Mutating a nanobody against a DUF1795 domain-containing protein

The target is a DUF1795 domain-containing protein from Pseudomonadota.

Target sequence: MRQRYFLIEPQYSDPDTFCHFTVGSDRVRASIHIYAKIPMLLGAVSALEAESLSEESPPVDERCRAKDDEIFDFQLTVMPHEEGKRVLRFSIFQDWLDDGAPFRADIRFHLNPDDAAQFAKELKAWCSKPLYAFVWKGD

Starting nanobody, numbered sequentially along the chain: QVQLQESGGGLVQAGGSLRLSCKASGIILSTLRTTWYRQAPGKERELVALIFPDGDIITVDSVKGRFTISRDNVQNTVYLEMNNLKPEDTAVYYCNAYDRYDYENYWGQGTQVTVSS

Modelled complex:
């Protein structure tokens, strides 16, 4: 079973705050603590909302990026369609800090149109009032 | 009328165990995502563990291996078993139920957990 999930855990209720981003499935999990501007995620929402209106829309390369110096980098990209599915790309990079080894993760979710629309609706609602963790699980 | 009632909190020594319960009425927890949050004094509410309708779970790293979430569908109750408790686990623990289709959140009033060193 491949349970896909995306979590955002803000430290504070402010729109600019440290966030713990987690992207995973049954086989792999990547996470990063990074200062982020939560409204940046609305770019991905807009890209997904446009796609739910037309399968033949041009590719939309929207990115949400949080970067702290050269050490921490989180990016969410709404990729062009692949075989009628929407593709979300999560890119996480962390250089060595303290006792950790550097790592890079690139995790892609292929969502059917209904799941992509649901993701966009849930993320949009959360971004307007990010008092709790954002939690999304795909099937 | 929807209600979530947490219970099972209390004072416990470090290294001890507690089991929290979240009993629901007016909704069916087996159809909803149920989440335990906690809030320590002066801090924001943070996610601890959650269980999906299909029984899949997510547990945050800080409590992984120590806390276990489970659900009893007959009793319409979700549990949080907390083992090897540490003073930093001291918080009010809240039960949340979330319907992903209408974006409704239901909250309990919380139960205090205090871990002495």
């Amino acid at each position: 079973m491949r349970q896909r999930y995306f979590l955002i855990e803000p430290q504070y209720s402010d729109p600019d705050t440290f966030c713990h981003f987690t992207v995973g499935s049954d086989r792999v999990r990547a996470s990063i603590h990074i200062y982020a501007k939560i409204p940046m995620l609305l770019g991905a929402v807009s890209a997904l909302e446009a796609e739910s209106l037309s399968e033949e829309s041009p590719p939309v390369d929207e990115r949400c990026r949080a970067k702290d110096d050269e050490i921490f980098d989180f990016q969410l990209t709404v990729m062009p369609h692949e075989e009628g599915k929407r593709v979300l790309r999560f890119s996480i990079f962390q250089d060595w800090l303290d006792d950790g080894a550097p790592f890079r993760a690139d995790i892609r979710f292929h969502l059917n149109p209904d799941d992509a629309a649901q993701f966009a609706k849930e993320l949009k609602a959360w971004c307007s009032k990010p008092l709790y963790a954002f939690v999304w699980k795909g099937d | 009328q929807v209600q979530l009632q947490e219970s099972g909190g209390g004072l416990v020594q470090a290294g001890g165990s507690l089991r929290l319960s979240c009993k629901a009425s007016g909704i069916i927890l087996s159809t909803l995502r149920t989440t335990w949050y906690r809030q320590a004094p002066g801090k924001e509410r943070e996610l601890v563990a959650l269980i999906f309708p299909d029984g899949d779970i997510i547990t945050v790293d800080s409590v992984k291996g120590r806390f276990t979430i489970s659900r009893d569908n007959v009793q319409n109750t979700v549990y949080l078993e907390m083992n090897n408790l540490k003073p930093e686990d001291t918080a009010v623990y809240y039960c949340n139920a979330y319907d992903r289709y209408d974006y409704e959140n239901y909250w309990g009033q919380g139960t205090q957990v205090t871990v002495s060193s």

Every structure and binding outcome here is a computational prediction, and none comes from an experiment.

1. Problem: Phe52, in the binder's CDR2 loop, rests against target Val135 and Lys137. True or false: Phe52Tyr would boost predicted affinity. Solution: False; predicted affinity drops sharply, and the starting design remains the baseline. The variant has no reliable placement on the target. Tyrosine adds only a hydroxyl, so this spot may have little tolerance for extra length or polarity.

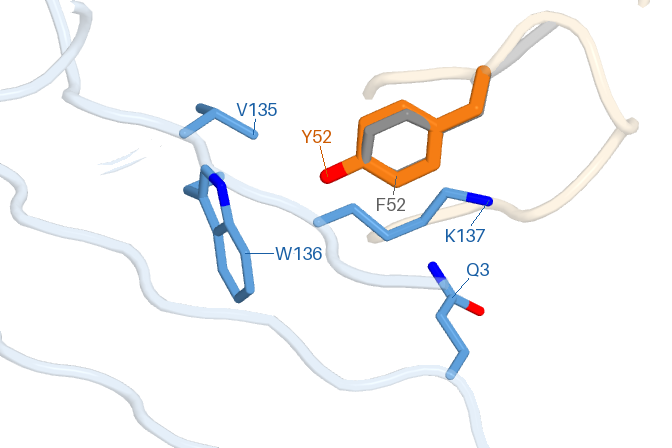
Phe52Tyr is laid onto the baseline pose, with the old side chain gray, the new one orange, and target Gln3, Val135, Trp136 and Lys137 blue. Only one of the repeated predictions is pictured each time, with dashes for its possible hydrogen bonds; the text follows the consensus of the predictions, so the two can differ.

2. Problem: Binder Ile58, also in CDR2, lies against Tyr5 and Leu7 on a target strand. True or false: Ile58Tyr strengthens modelled binding. Solution: False; modelled binding gets much weaker, and Ile58 stays. No dependable pose emerges, so there are no contacts to explain why the larger ring fares badly in this design.

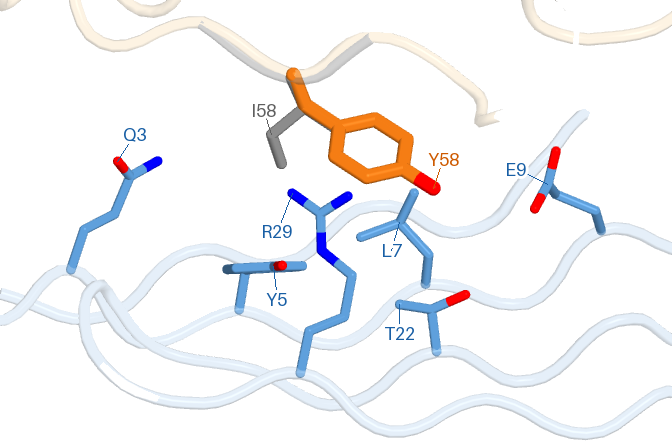
Ile58Tyr is superimposed on the baseline pose near target Tyr5, Leu7, Glu9 and Arg29.

3. Problem: Tyr98, in the binder's CDR3, makes a hydrogen bond to Glu122 on a target helix. What is Tyr98Ala likely to do to binding? Solution: It is predicted to diminish it, and the baseline stands. The variant's position on the target becomes uncertain. Alanine has neither the reach nor the hydroxyl to engage the glutamate, which probably accounts for the loss.

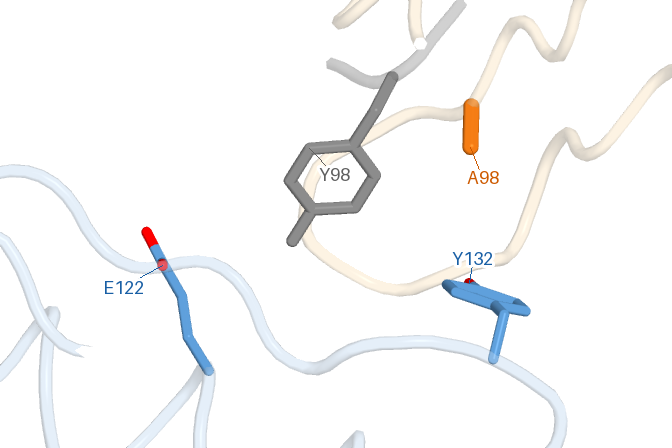
Tyr98Ala is shown with target Glu122 and Tyr132.

4. Problem: Phe52Ser replaces the binder ring that covers target Val135 and Lys137 with a small polar side chain. Is this variant expected to keep, gain or lose binding? Solution: It is expected to lose a great deal, so Phe52 is retained. The prediction settles on no clear arrangement. Serine presumably cannot supply the nonpolar surface that suits a valine and the hydrocarbon stem of a lysine.

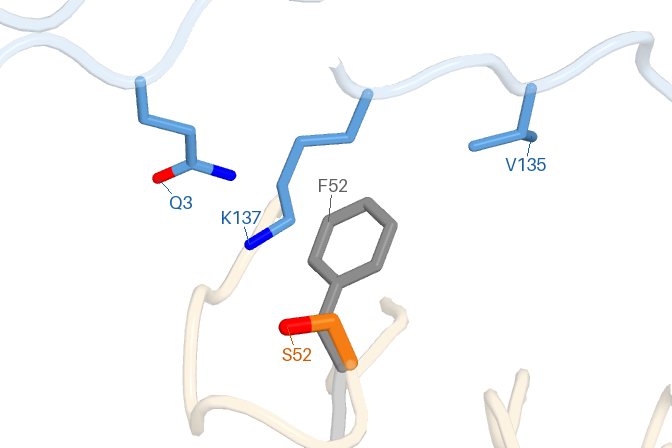
Phe52Ser is overlaid on the baseline pose beside target Gln3, Val135 and Lys137.

5. Problem: Binder Asp56, in CDR2, touches target Gln3 and forms a salt bridge with target Lys137. Does Asp56Phe weaken the predicted interaction? Solution: No, the predicted interaction tightens greatly, and this variant becomes the baseline. Phe56 lies against target Gln3, Tyr5 and Lys137. The broader packing seems to outweigh the lost salt bridge, perhaps because binder Asp54 already offers the lysine a negative charge.

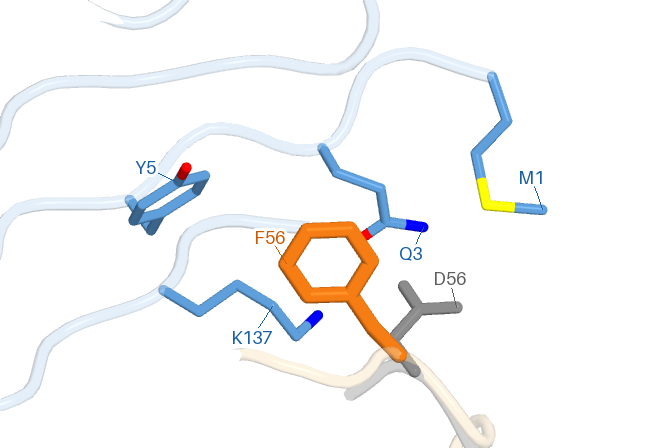
Asp56Phe is shown among target Met1, Gln3, Tyr5 and Lys137.

6. Problem: Binder Asp102, in CDR3, has no lasting contact with the target. True or false: Asp102Thr would boost computed affinity. Solution: True, computed affinity goes up, and the mutation joins Asp56Phe in the baseline. Thr102 makes no consistent contact either, but binder Arg100 gains a hydrogen bond to the backbone of target Lys137 and a salt bridge with target Asp139. The effect looks indirect: removing a nearby negative charge may free the arginine or reshape the loop.

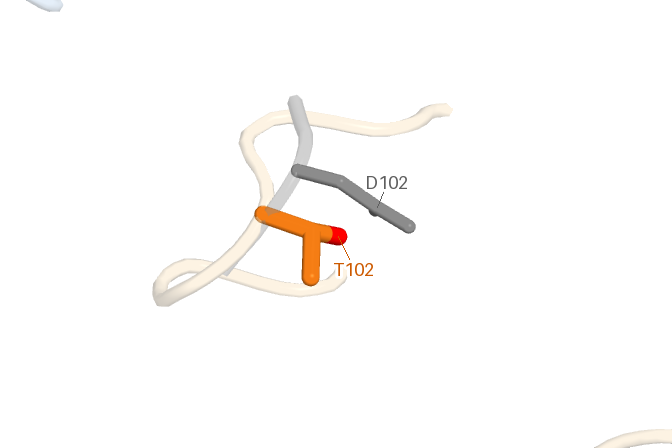
Asp102Thr is shown with no target residue close enough to be drawn.

7. Problem: Leu50, in the binder's CDR2, sits against target Val135. True or false: Leu50Asp strengthens predicted binding. Solution: False; predicted binding gets far weaker, and Leu50 stays. The binder can no longer be placed with any certainty. A likely reason is that a carboxylate pressed against valine gives up its water without gaining a polar partner.

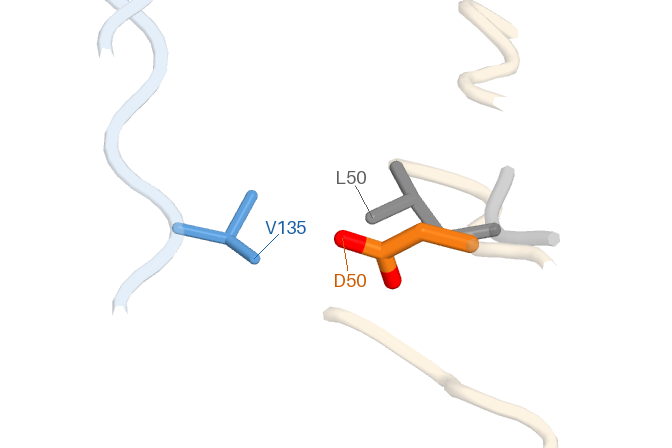
Leu50Asp is shown next to target Val135.

8. Problem: Binder Arg100, in CDR3, leans on target Gln118 and hydrogen-bonds to it through both backbone and side chain. It also bonds to the backbone of target Lys137 and pairs with target Asp139. What is Arg100Glu likely to do to binding? Solution: It is predicted to diminish it severely, so the baseline keeps Arg100. Glu100 only grazes target Gln118, and binder Glu44 loses a hydrogen bond to target Ser13. The charge reversal removes the side chain's hydrogen-bond donors and probably brings repulsion from this acidic part of the target.

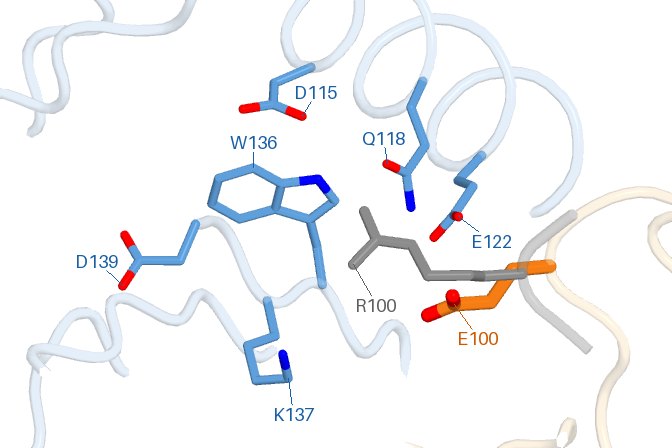
Arg100Glu is shown with target Asp115, Gln118, Glu122, Lys137 and Asp139.

9. Problem: Binder Tyr103, in CDR3, lies along the target's helical residues Gln118, Lys121 and Glu122. Is the Tyr103Ile variant expected to keep, gain or lose binding? Solution: It is expected to gain binding, and the mutation is carried forward with Asp56Phe + Asp102Thr. Ile103 still meets target Lys121 and Glu122. The backbone of binder Tyr101 gains a hydrogen bond to that lysine, while binder Arg100 stops packing against target Gln118. The smaller side chain may let the loop settle more favorably on the helix.

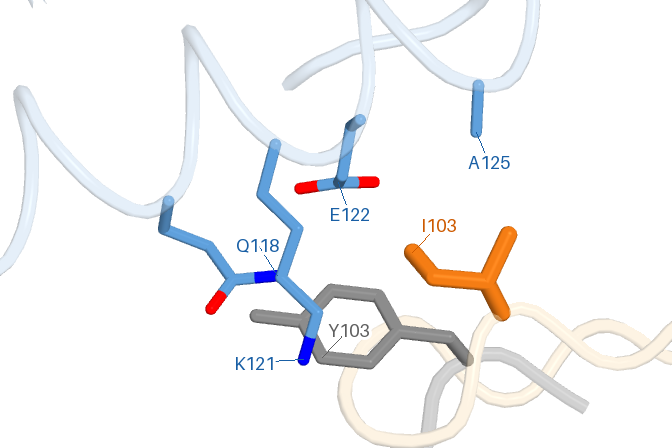
Tyr103Ile is shown beside target Gln118, Lys121, Glu122 and Ala125.

10. Problem: In the current baseline, binder Ile58 still touches target Tyr5 and Leu7. Does Ile58Tyr weaken the modelled interaction in this setting? Solution: No, the modelled interaction is essentially unaffected, and the baseline keeps Ile58. Tyr58 holds both contacts and adds a hydrogen bond to target Arg29, for no net benefit. The same mutation is very costly in trial 2, so its effect appears to depend on the rest of the binder. Nearby Phe56 might steady CDR2, but no variant tests this separately.

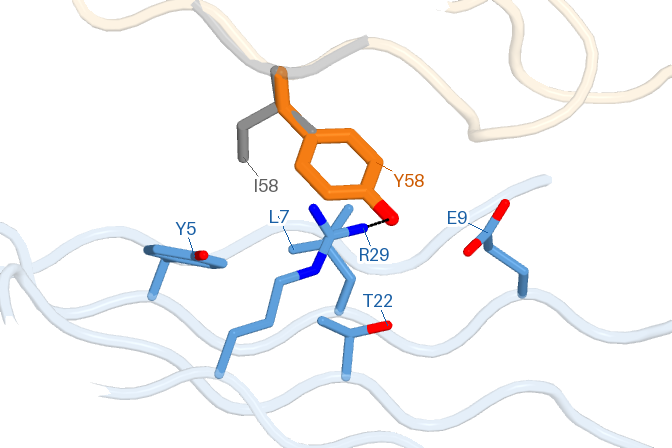
Ile58Tyr is shown with target Tyr5, Leu7, Glu9, Thr22 and Arg29.

11. Problem: Binder Tyr98 now rests on target Glu122 as well as hydrogen-bonding to it. True or false: Tyr98Asp would boost predicted affinity. Solution: False; predicted affinity falls steeply, and the mutation is dropped. Asp98 maintains no contact with the target. Like alanine, it is probably too short to do the tyrosine's job, and its charge may also repel the glutamate.

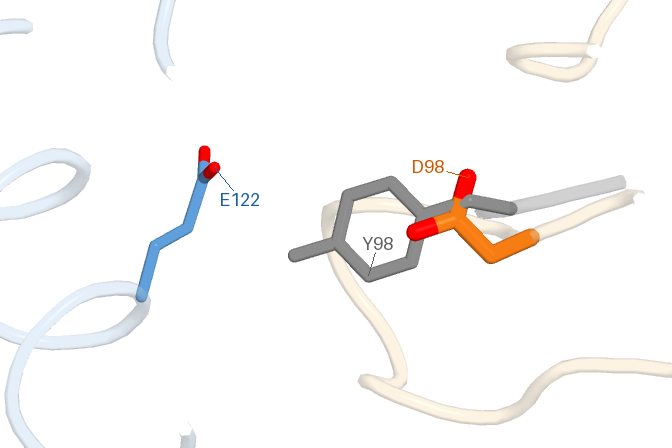
Tyr98Asp is shown near target Glu122.

12. Problem: Binder Phe52 continues to cover target Val135 and Lys137. True or false: Phe52Arg strengthens computed binding. Solution: False; computed binding gets much weaker, and the baseline is unchanged. No trustworthy bound arrangement appears. Arginine would bring a positive charge near the lysine, and together with the tyrosine and serine results, this suggests a preference for a wholly nonpolar ring.

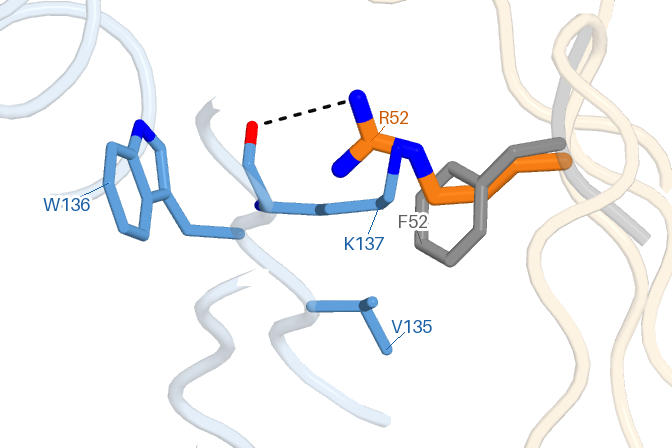
Phe52Arg is shown with target Val135, Trp136 and Lys137.

13. Problem: Binder Leu50 makes a nonpolar contact with target Val135. What is Leu50Trp likely to do to binding? Solution: It is predicted to diminish it greatly, so leucine remains. Trp50 reaches target Leu7 as well as Val135, but binder Arg100 loses its hydrogen bond to the backbone of target Lys137. The bulky ring may nudge the binder out of position, a reminder that touching more of the target need not mean fitting it better.

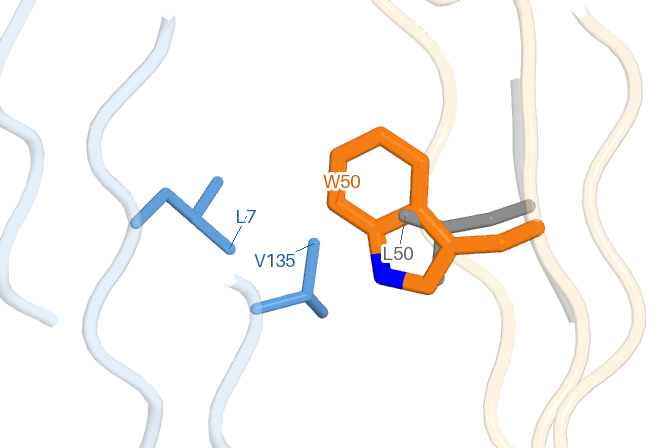
Leu50Trp is shown beside target Leu7 and Val135.

14. Problem: Binder Tyr101, in CDR3, hydrogen-bonds through its backbone to target Lys121. Is the Tyr101Glu variant expected to keep, gain or lose binding? Solution: It is expected to keep about the same binding, and the baseline retains Tyr101. Glu101 makes the same backbone bond. Because that contact uses main-chain atoms, the side chain probably matters little here.

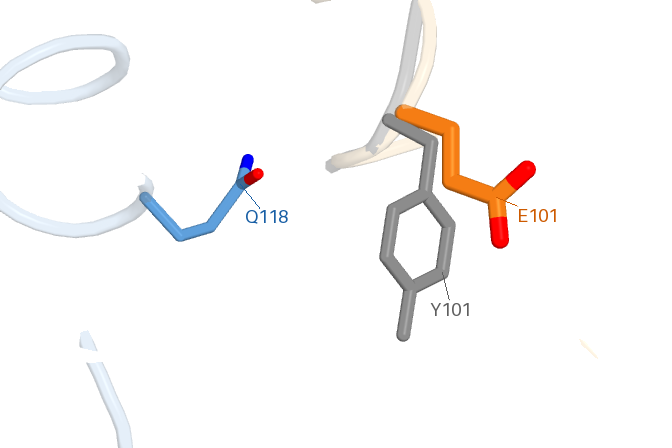
Tyr101Glu is shown with target Gln118.

15. Problem: Leu50Arg puts a long, positively charged side chain where the binder's leucine meets target Val135. Does it weaken the predicted interaction? Solution: Yes, the predicted interaction weakens by a wide margin, and Leu50 stays. The variant finds no well-defined position on the target. With aspartate, tryptophan and arginine all faring poorly, this site seems to need a nonpolar side chain of moderate size.

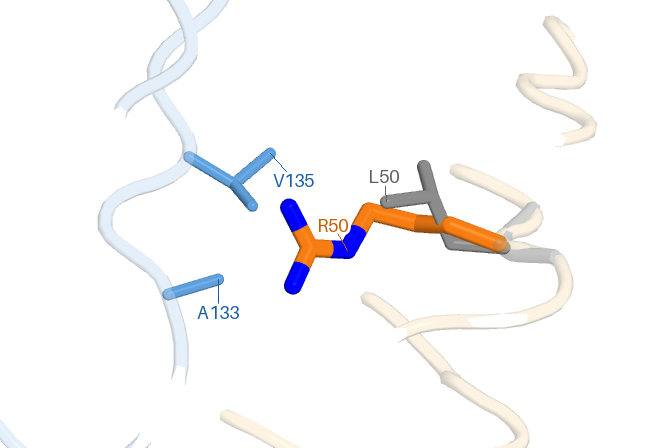
Leu50Arg is laid onto the baseline pose near target Ala133 and Val135.

The best design overall is Asp56Phe + Asp102Thr + Tyr103Ile. It is predicted to bind far better than the starting nanobody, and its interface is modelled with confidence.

Final sequence: QVQLQESGGGLVQAGGSLRLSCKASGIILSTLRTTWYRQAPGKERELVALIFPDGFIITVDSVKGRFTISRDNVQNTVYLEMNNLKPEDTAVYYCNAYDRYTIENYWGQGTQVTVSS

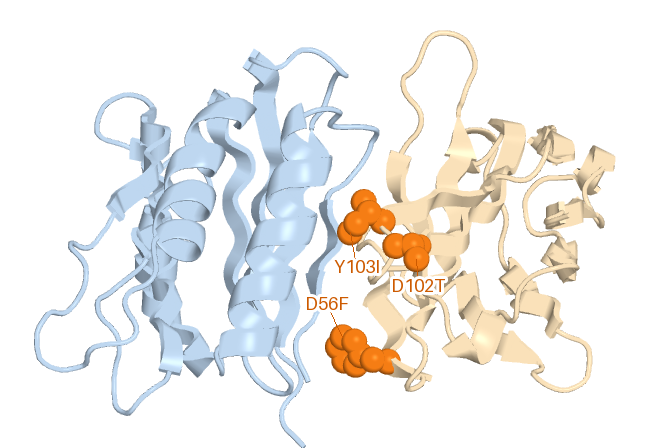
The whole final complex is shown with the target pale blue, the binder pale orange, and the side chains changed by Asp56Phe + Asp102Thr + Tyr103Ile as orange spheres.

On the target's strands, the predictions favor closely fitted nonpolar side chains from CDR2. Binder Leu50 and Phe52 cover target Val135, Phe52 and Phe56 lie against target Lys137, and Phe56 and Ile58 meet target Tyr5. Polar contacts border this patch: binder Asp54 pairs with target Lys137, binder Asp61 pairs with target Arg29, and binder Arg33 bonds to the backbone of target Val135. The binder's framework adds Tyr37, Arg45 and Trp107 around target Tyr132, though no trial tests these bordering and framework residues.

On the target's helix, the predictions favor hydrogen-bond donors with reach, namely binder Tyr98 and the positively charged Arg100, both of which engage target Glu122 in the final design. They also prefer isoleucine to tyrosine at binder position 103 and threonine to aspartate at 102, while 101 accepts either tyrosine or glutamate. The binder changes they argue against are charge or extra bulk at 50, polar or charged replacements at 52, a short side chain at 98, and negative charge at 98 or 100.